# Nanobody variants against an HTH gntR-type domain-containing protein

Target sequence: MDMSGSATTMANDERLADRAYAGIVGIINGNHLEVGDRLPSEARLAETFGMSRTVIREALVRLAADGITGARRGAGSFVKRRPSERLAEHVPMDGLSATLGSYEVRFVLEAEAARLAAMRRSTEQMDDIDRAMARLRGALLASGPAHAEDMALHRAILQGTANPAFLTAFDHMHEEIDRIMRAGVDISRSRPPEAIAAMLNEHDVIVDAIRAQDADGAALAMRWHLSQGRKRLMP

Starting nanobody (VHH) sequence: EVQLVESGGGLVQPGRSLTLSCAASGFTFSSNAMGWYRQAPGKQRELVAAIFPKSSAYADSVKGRFTISRDNAKNSIYLQMNSLRPEDTALYYCAANDFSDIGRDYWGQGTQVTVSS

Predicted starting complex, target first:
Amino acid sequence: MDMSGSATTMANDERLADRAYAGIVGIINGNHLEVGDRLPSEARLAETFGMSRTVIREALVRLAADGITGARRGAGSFVKRRPSERLAEHVPMDGLSATLGSYEVRFVLEAEAARLAAMRRSTEQMDDIDRAMARLRGALLASGPAHAEDMALHRAILQGTANPAFLTAFDHMHEEIDRIMRAGVDISRSRPPEAIAAMLNEHDVIVDAIRAQDADGAALAMRWHLSQGRKRLMP
Amino acid sequence: EVQLVESGGGLVQPGRSLTLSCAASGFTFSSNAMGWYRQAPGKQRELVAAIFPKSSAYADSVKGRFTISRDNAKNSIYLQMNSLRPEDTALYYCAANDFSDIGRDYWGQGTQVTVSS
């Protein structure tokens, strides 16, 4: 007896929506669509990808949530931001939606983690955060990879919450966050030196707010950093 | 509807000072980050300074010379620019990042700063 069923059908639909998501990004980049340009209709996208309109709508909902597309009533979908072509070098097609979608969770989780760390961190935990920041600075100013140091700083901040559930939740997104951090460093190094300086300043402001025990400032600084990071991937 | 209106730009000699102002409406500082960006001819727009409730960030090129500040009662931010150099010549934009609409930025129209002898 075949043990497949509703769960297998739902998993197949999720894979189709992930492929549609990536396919639409491919259209944006491959056809050189600019901010404000219209996408093909849902019907045309369904035809192009050989998928149902329901699958295309799901992909468009996810793209809109990630800030890549927008919709105007009666006018269809348009480009809001263009994902960097360098992003494809770090994120496989079937992982693009999950990777970019992780930002919504990170905005809530990590901003609150920074707030709580500012309130709850021990002196030892503050020292750990300072050391992680120093390692990140060294890695970003060198020419080699820096994603592990970036990850280590974020994890040190999460440890400062004194609530291990934060780190557990963060770690469930490890693969997505690793891809983001790899892409962010790569993209920033393809730009003038001011781009690396901006990344460092963003992290410095978070760390300074936590040291000063400015809980609301730490949360805002983290949100700002995450927003700037997402914009780097989708200029 | 968020509106950001810059003022205070102009032509100044090197070594002199200038203060830029940005008045915000439809927006409060406690929920968002605000800042100053600039764009010189032929260059990409770059962050100059950002302000948060108890902290600020600066581009390395302006540290020690520029100071960002805010007046919550007037819903305004300011950029004090001292020891101006020709390379500070740019169109300066006030910006706000709206975290409630991921990826949404609001920009003013910009105010020109020209530093020449």

The site is mostly helical. Target Val205, Leu220, Ala221 and Trp224 form a hydrophobic patch, bordered by charged residues including Lys80, Asp214, Arg230 and Lys231. The binder meets it mainly through CDR2 and CDR3. Numbering is sequential along each chain and follows no antibody scheme.

All structures and binding outcomes are computed predictions, not measurements. Each candidate changes binder residues in the reference, the best design so far, and is compared with it.

## CDR2 and CDR3

Were the binder to take on Ala57→Ile, predicted binding would stay about the same. Alanine only grazes target Val205 and Trp224, whereas isoleucine rests against target Asn201 and Val205. The added contact brings no clear benefit, and the starting design remains the reference.

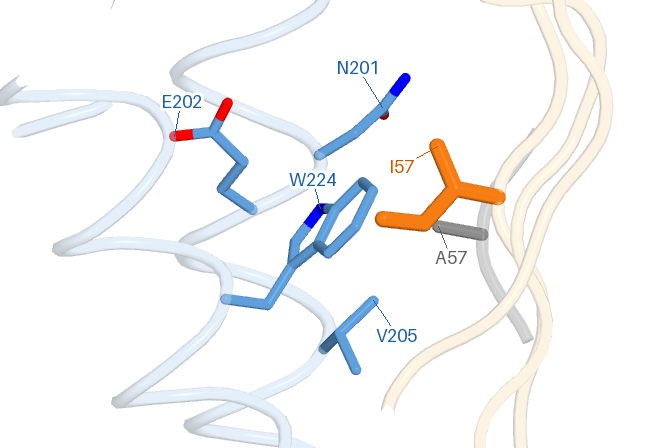
Ala57→Ile, with the old side chain gray, the new one orange, and target Asn201, Glu202, Val205 and Trp224 blue. Here and below, any dashes link polar atoms that lie close in one sampled model; the description keeps to bonds found in a majority of the models.

Predicted affinity after Asn97→Tyr is reduced. Asparagine donates or accepts a hydrogen bond at target Ser227, and the bulky ring may not fit there. The candidate cannot be placed reliably, so its contacts are unknown.

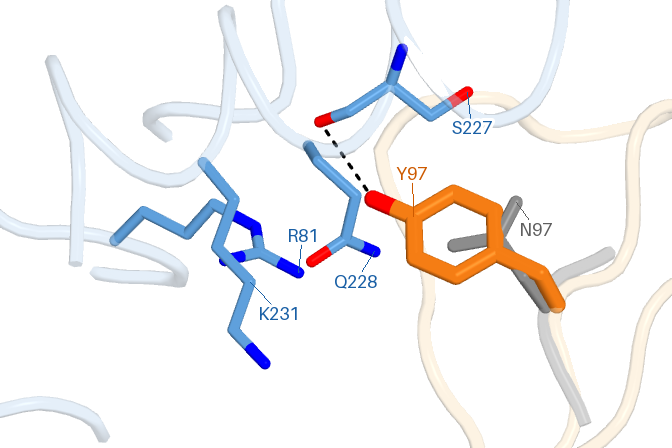
Asn97→Tyr beside target Arg81, Ser227, Gln228 and Lys231.

The modelled interaction of the Pro53→Gly + Ile102→Asp candidate gains strength over the reference. Glycine retains little of proline's packing against target Gly217 and Leu220. Isoleucine lies against target Glu104, Phe107 and Arg230, with a backbone hydrogen bond to the last, while aspartate finds no stable partner. Binder Phe52 gains target Gly217, but the contacts mostly diminish and do not explain the improvement. Both changes are carried forward.

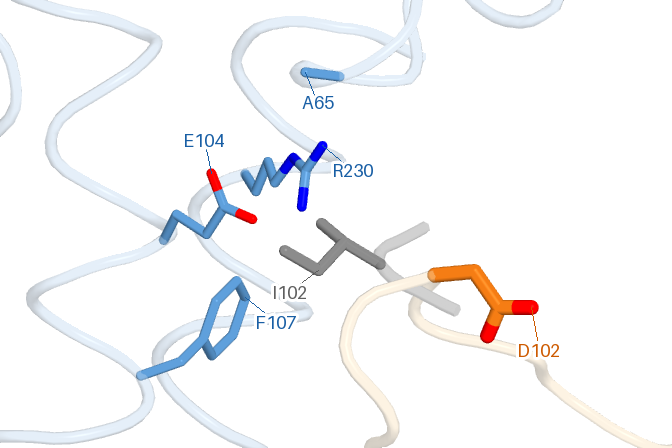
Ile102→Asp beside target Ala65, Glu104, Phe107 and Arg230.

## The aromatic positions and their neighbours

With Phe52→Ser + Phe99→Met, predicted binding is diminished. Binder Phe52 spans target Val205, Gly217, Leu220, Ala221 and Trp224, of which serine keeps only Leu220. Methionine holds target Arg223 and Trp224 but loses Ser227. The binder shifts, and its Lys54 leaves target Asp214. Poorer coverage of the patch is a plausible cause, although neither change is isolated.

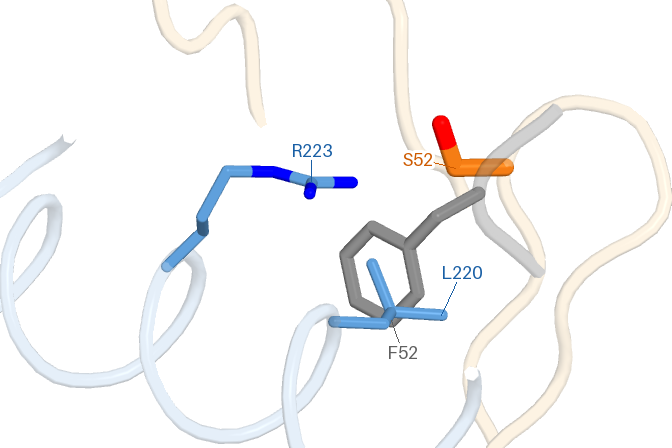
Phe52→Ser near target Leu220 and Arg223, with the old binder overlaid on the new pose.

Little effect on affinity is expected from Phe52→Gly + Gly53→Pro. Glycine at 52 only brushes target Leu220, and proline makes no lasting contact. The binder moves so that its Tyr37 packs and hydrogen-bonds with target Trp224 and its Gln44 meets target Glu194. This might offset the missing ring, but similar contacts do not rescue the preceding candidate. The reference stands.

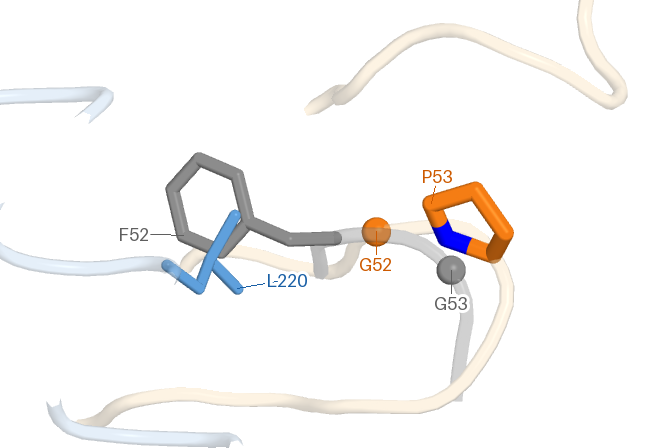
Phe52→Gly + Gly53→Pro near target Leu220, with the old binder overlaid on the new pose.

The Ser55→Glu + Phe99→Tyr candidate's predicted grip is far looser than before. In the reference, binder Ser55 touches target Ala209 and hydrogen-bonds to Asp214, while binder Phe99 lies along target Arg223, Trp224 and Ser227. Glutamate could repel the aspartate, and tyrosine's hydroxyl could crowd the helix, but no dependable structure emerges to distinguish these possibilities.

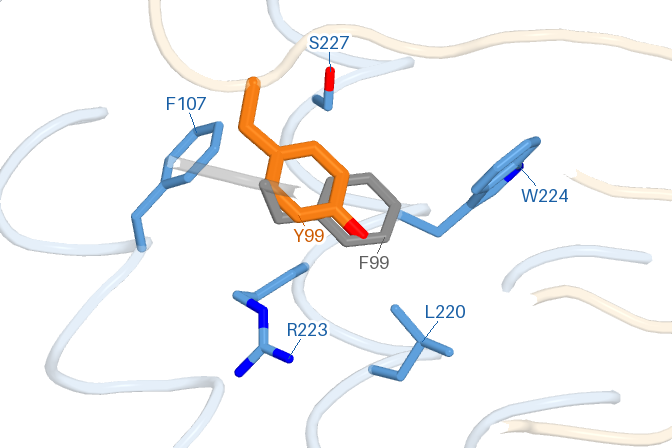
Phe99→Tyr beside target Phe107, Leu220, Arg223, Trp224 and Ser227.

Were the binder to adopt Ala57→Lys, the predicted result would be weaker binding. Lysine keeps alanine's contact with target Val205, reaches Asn201 and forms a salt bridge with Asp204. The cost of confining a flexible, charged side chain beside the patch may outweigh these additions.

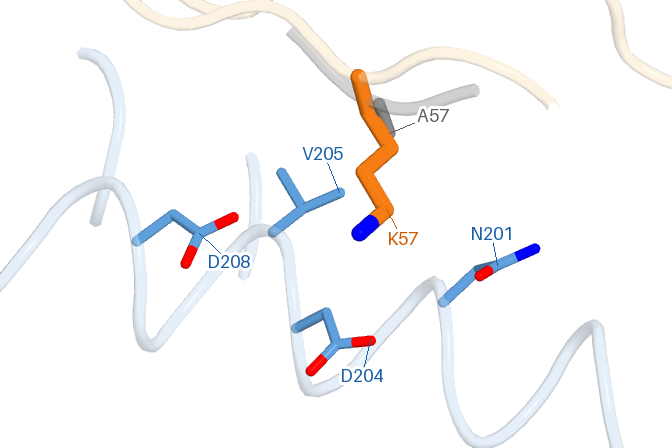
Ala57→Lys beside target Asn201, Asp204, Val205 and Asp208.

Computed affinity after Asn32→Tyr + Phe52→Leu is sharply reduced, and the candidate has no reliable placement. In the reference, binder Asn32 in CDR1 only skims target Leu220, while binder Phe52 covers the patch. Leucine may be a poor substitute for the flat ring, or tyrosine may be too large.

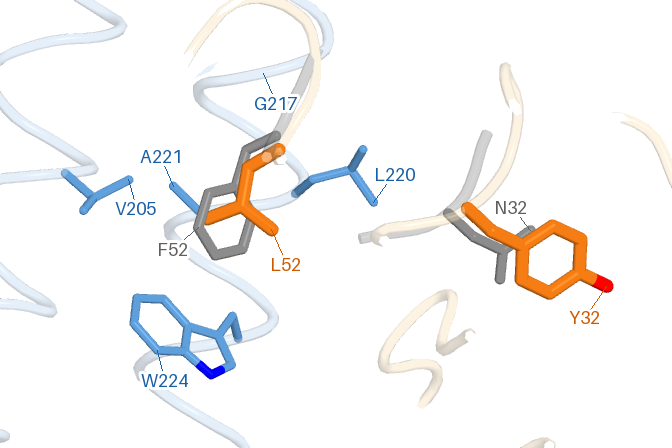
Asn32→Tyr + Phe52→Leu beside target Val205, Gly217, Leu220, Ala221 and Trp224.

With Phe52→Gly + Phe99→Met, predicted binding is greatly diminished. Both original rings touch target Trp224, so replacing them together probably strips away much of the hydrophobic contact. The new arrangement is too uncertain to confirm this.

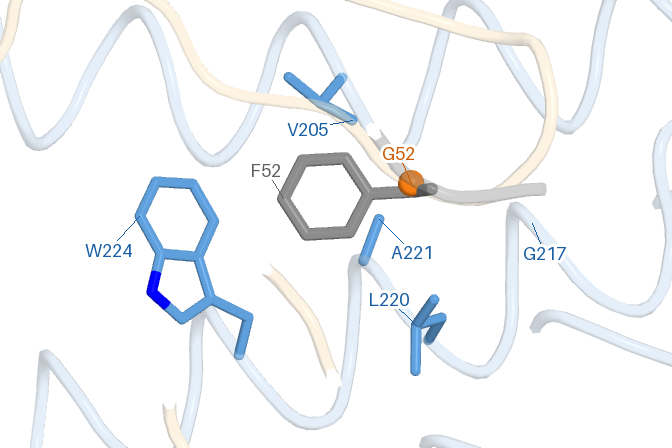
Phe52→Gly beside target Val205, Gly217, Leu220, Ala221 and Trp224.

## Around target Trp224 and Val205

The expected effect of Ala59→Asn + Asp105→Trp on affinity is detrimental. Neither residue at binder position 59 engages the target consistently. At 105, a salt bridge with target Lys231 gives way to packing against Trp224. The charge pair may be worth more than the ring contact, though the changes are not tested separately.

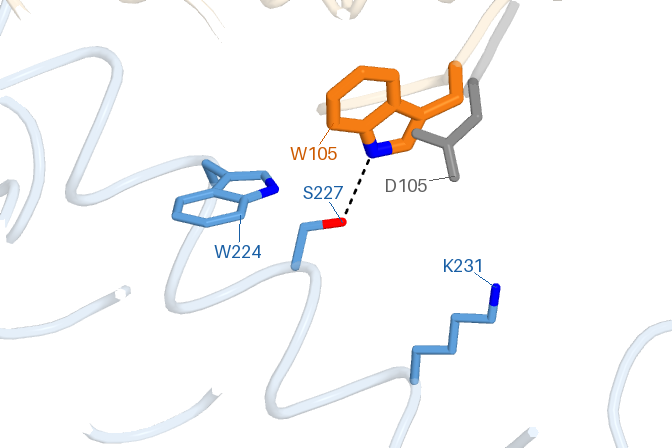
Asp105→Trp beside target Trp224, Ser227 and Lys231.

Made on the reference carrying Gly53 and Asp102, Ala57→Ile strengthens the modelled interaction. Alanine touches only target Val205, whereas isoleucine also reaches Asn201 and Trp224. The same change is neutral in the starting design, where it does not pack against that tryptophan, so its value seems to depend on how the binder sits. Ile57 joins the reference.

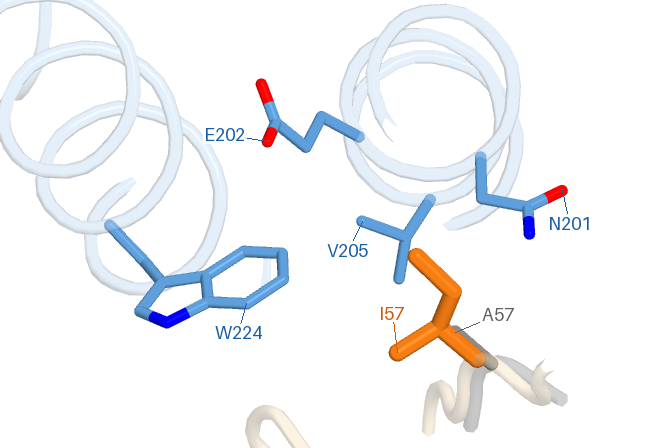
Ala57→Ile beside target Asn201, Glu202, Val205 and Trp224.

The Phe52→Gly candidate's predicted grip is much looser than before. Broad packing across the patch shrinks to a glancing contact with target Leu220, the binder shifts, and its Ser55 loses target Ala209. This single change indicates that the ring matters in the present reference. The earlier candidate that tolerates its removal has Pro53 and gains framework contacts absent here.

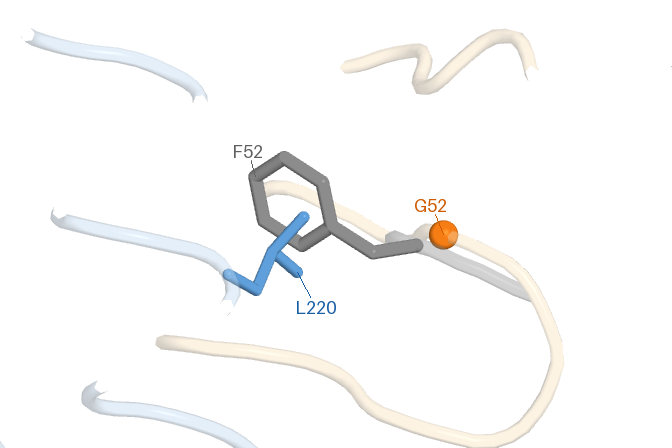
Phe52→Gly near target Leu220, with the old binder overlaid on the new pose.

Were the binder to take on Ile57→Ser + Phe99→Trp, predicted binding would weaken. Serine hydrogen-bonds to target Asn201 and still touches Val205, and the new tryptophan stays against target Arg223. Both positions lose target Trp224, however, which may account for the decline.

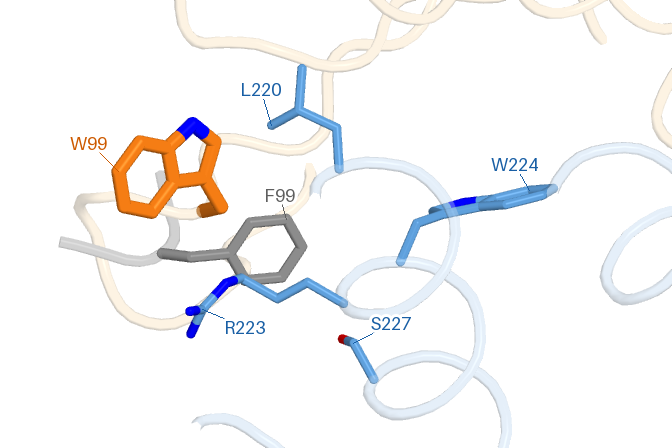
Phe99→Trp beside target Leu220, Arg223, Trp224 and Ser227.

## The charged rim

Predicted affinity after Ser55→Thr + Ala59→Thr is improved. In this reference, binder Ser55 only packs against target Ala209. Threonine adds target Asp208 and makes the hydrogen bonds to Asp214 that serine shows in an earlier reference, perhaps because branching steadies the loop. Binder position 59 loses a faint contact with target Asn201. Elsewhere, binder Asp102 gains a salt bridge with target Arg230, and binder Lys54 stops packing against target Asp214. Both changes are carried forward, their separate contributions unresolved.

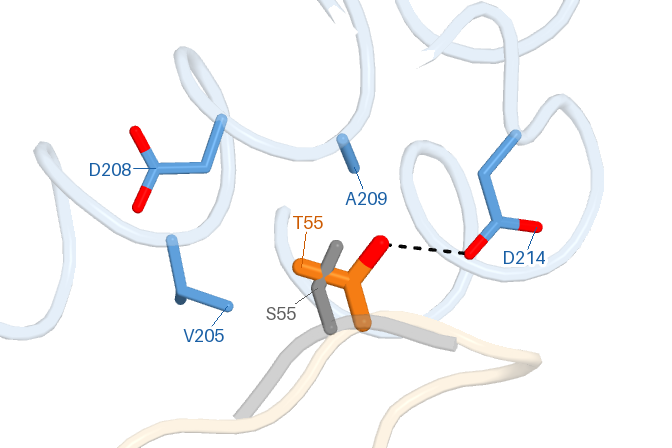
Ser55→Thr beside target Val205, Asp208, Ala209 and Asp214.

The modelled interaction of the Asp102→Ile candidate keeps roughly the strength of the reference. Salt bridges with target Lys80, Arg81 and Arg230 are exchanged for packing against Phe107 and Arg230. Binder Asp101 takes over target Lys80, and binder Asn97 and Gly103 hydrogen-bond to target Ser227, the glycine giving up target Lys231. These exchanges appear to balance, and Asp102 stays.

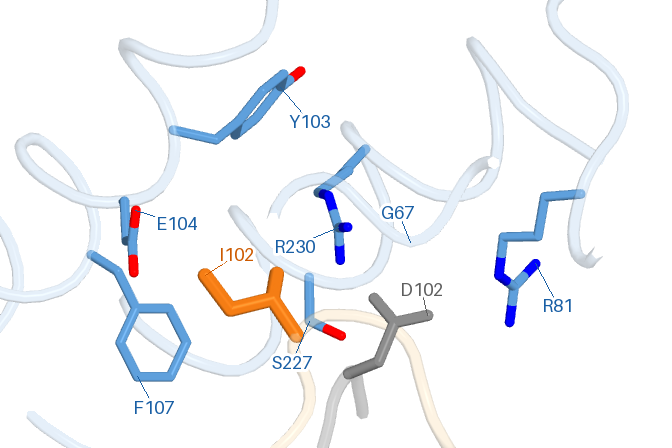
Asp102→Ile beside target Arg81, Glu104, Phe107, Ser227 and Arg230.

With Phe52→Lys + Asp102→Glu, predicted binding is severely diminished. Lysine retains only target Leu220 from the patch, and glutamate touches target Lys80 without aspartate's salt bridges. The binder shifts, taking its Thr55 away from target Asp208 and Ala209. A charge on the hydrophobic patch is probably costly, though either change could contribute.

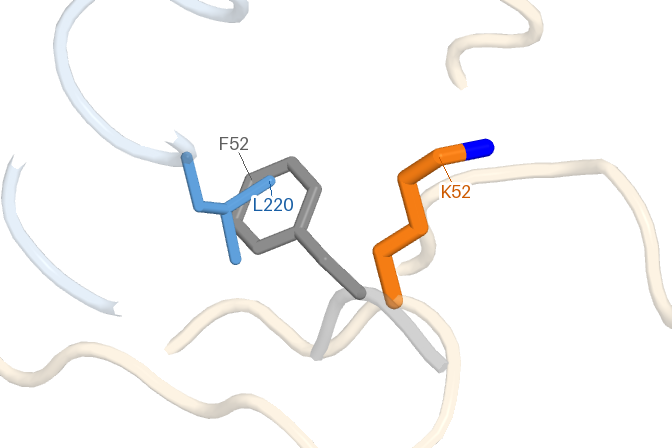
Phe52→Lys near target Leu220, with the old binder overlaid on the new pose.

## The whole interface

The best design of the series carries Pro53→Gly + Ser55→Thr + Ala57→Ile + Ala59→Thr + Ile102→Asp. It is predicted to bind far better than the starting design, and its interface is modelled with moderate confidence.

Final nanobody sequence: EVQLVESGGGLVQPGRSLTLSCAASGFTFSSNAMGWYRQAPGKQRELVAAIFGKTSIYTDSVKGRFTISRDNAKNSIYLQMNSLRPEDTALYYCAANDFSDDGRDYWGQGTQVTVSS

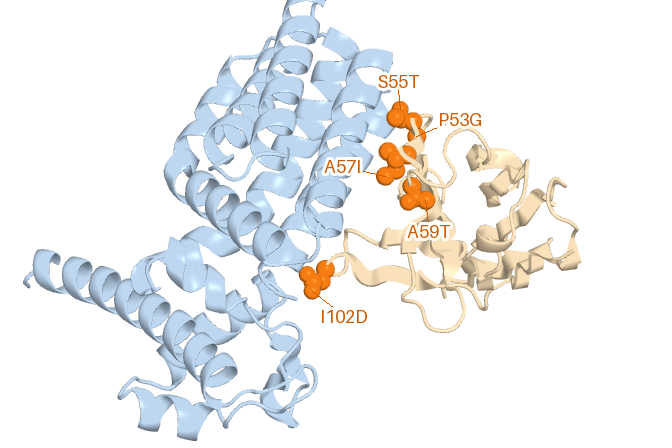
The final complex, with the target pale blue, the binder pale orange and the side chains that differ from the start as orange spheres.

The predictions favor a hydrophobic centre built around target Trp224, with binder Phe52 across the patch, Ile57 reaching target Val205 and Phe99 against target Arg223. At the rim, they favor a small hydroxyl-bearing residue such as binder Thr55 beside target Asp214, a compact asparagine at binder position 97, and binder Asp105 paired with target Lys231. Binder position 102 accepts either aspartate or isoleucine, while Gly53 and Thr59 are supported only as parts of paired changes.

The predictions disfavor lysine at binder position 57, tyrosine at 97 and, in all but one setting, removal of the ring at 52. On the weaker evidence of paired changes, they also argue against replacing binder Phe99, placing glutamate at 55, or trading the salt bridge at 105 for aromatic bulk.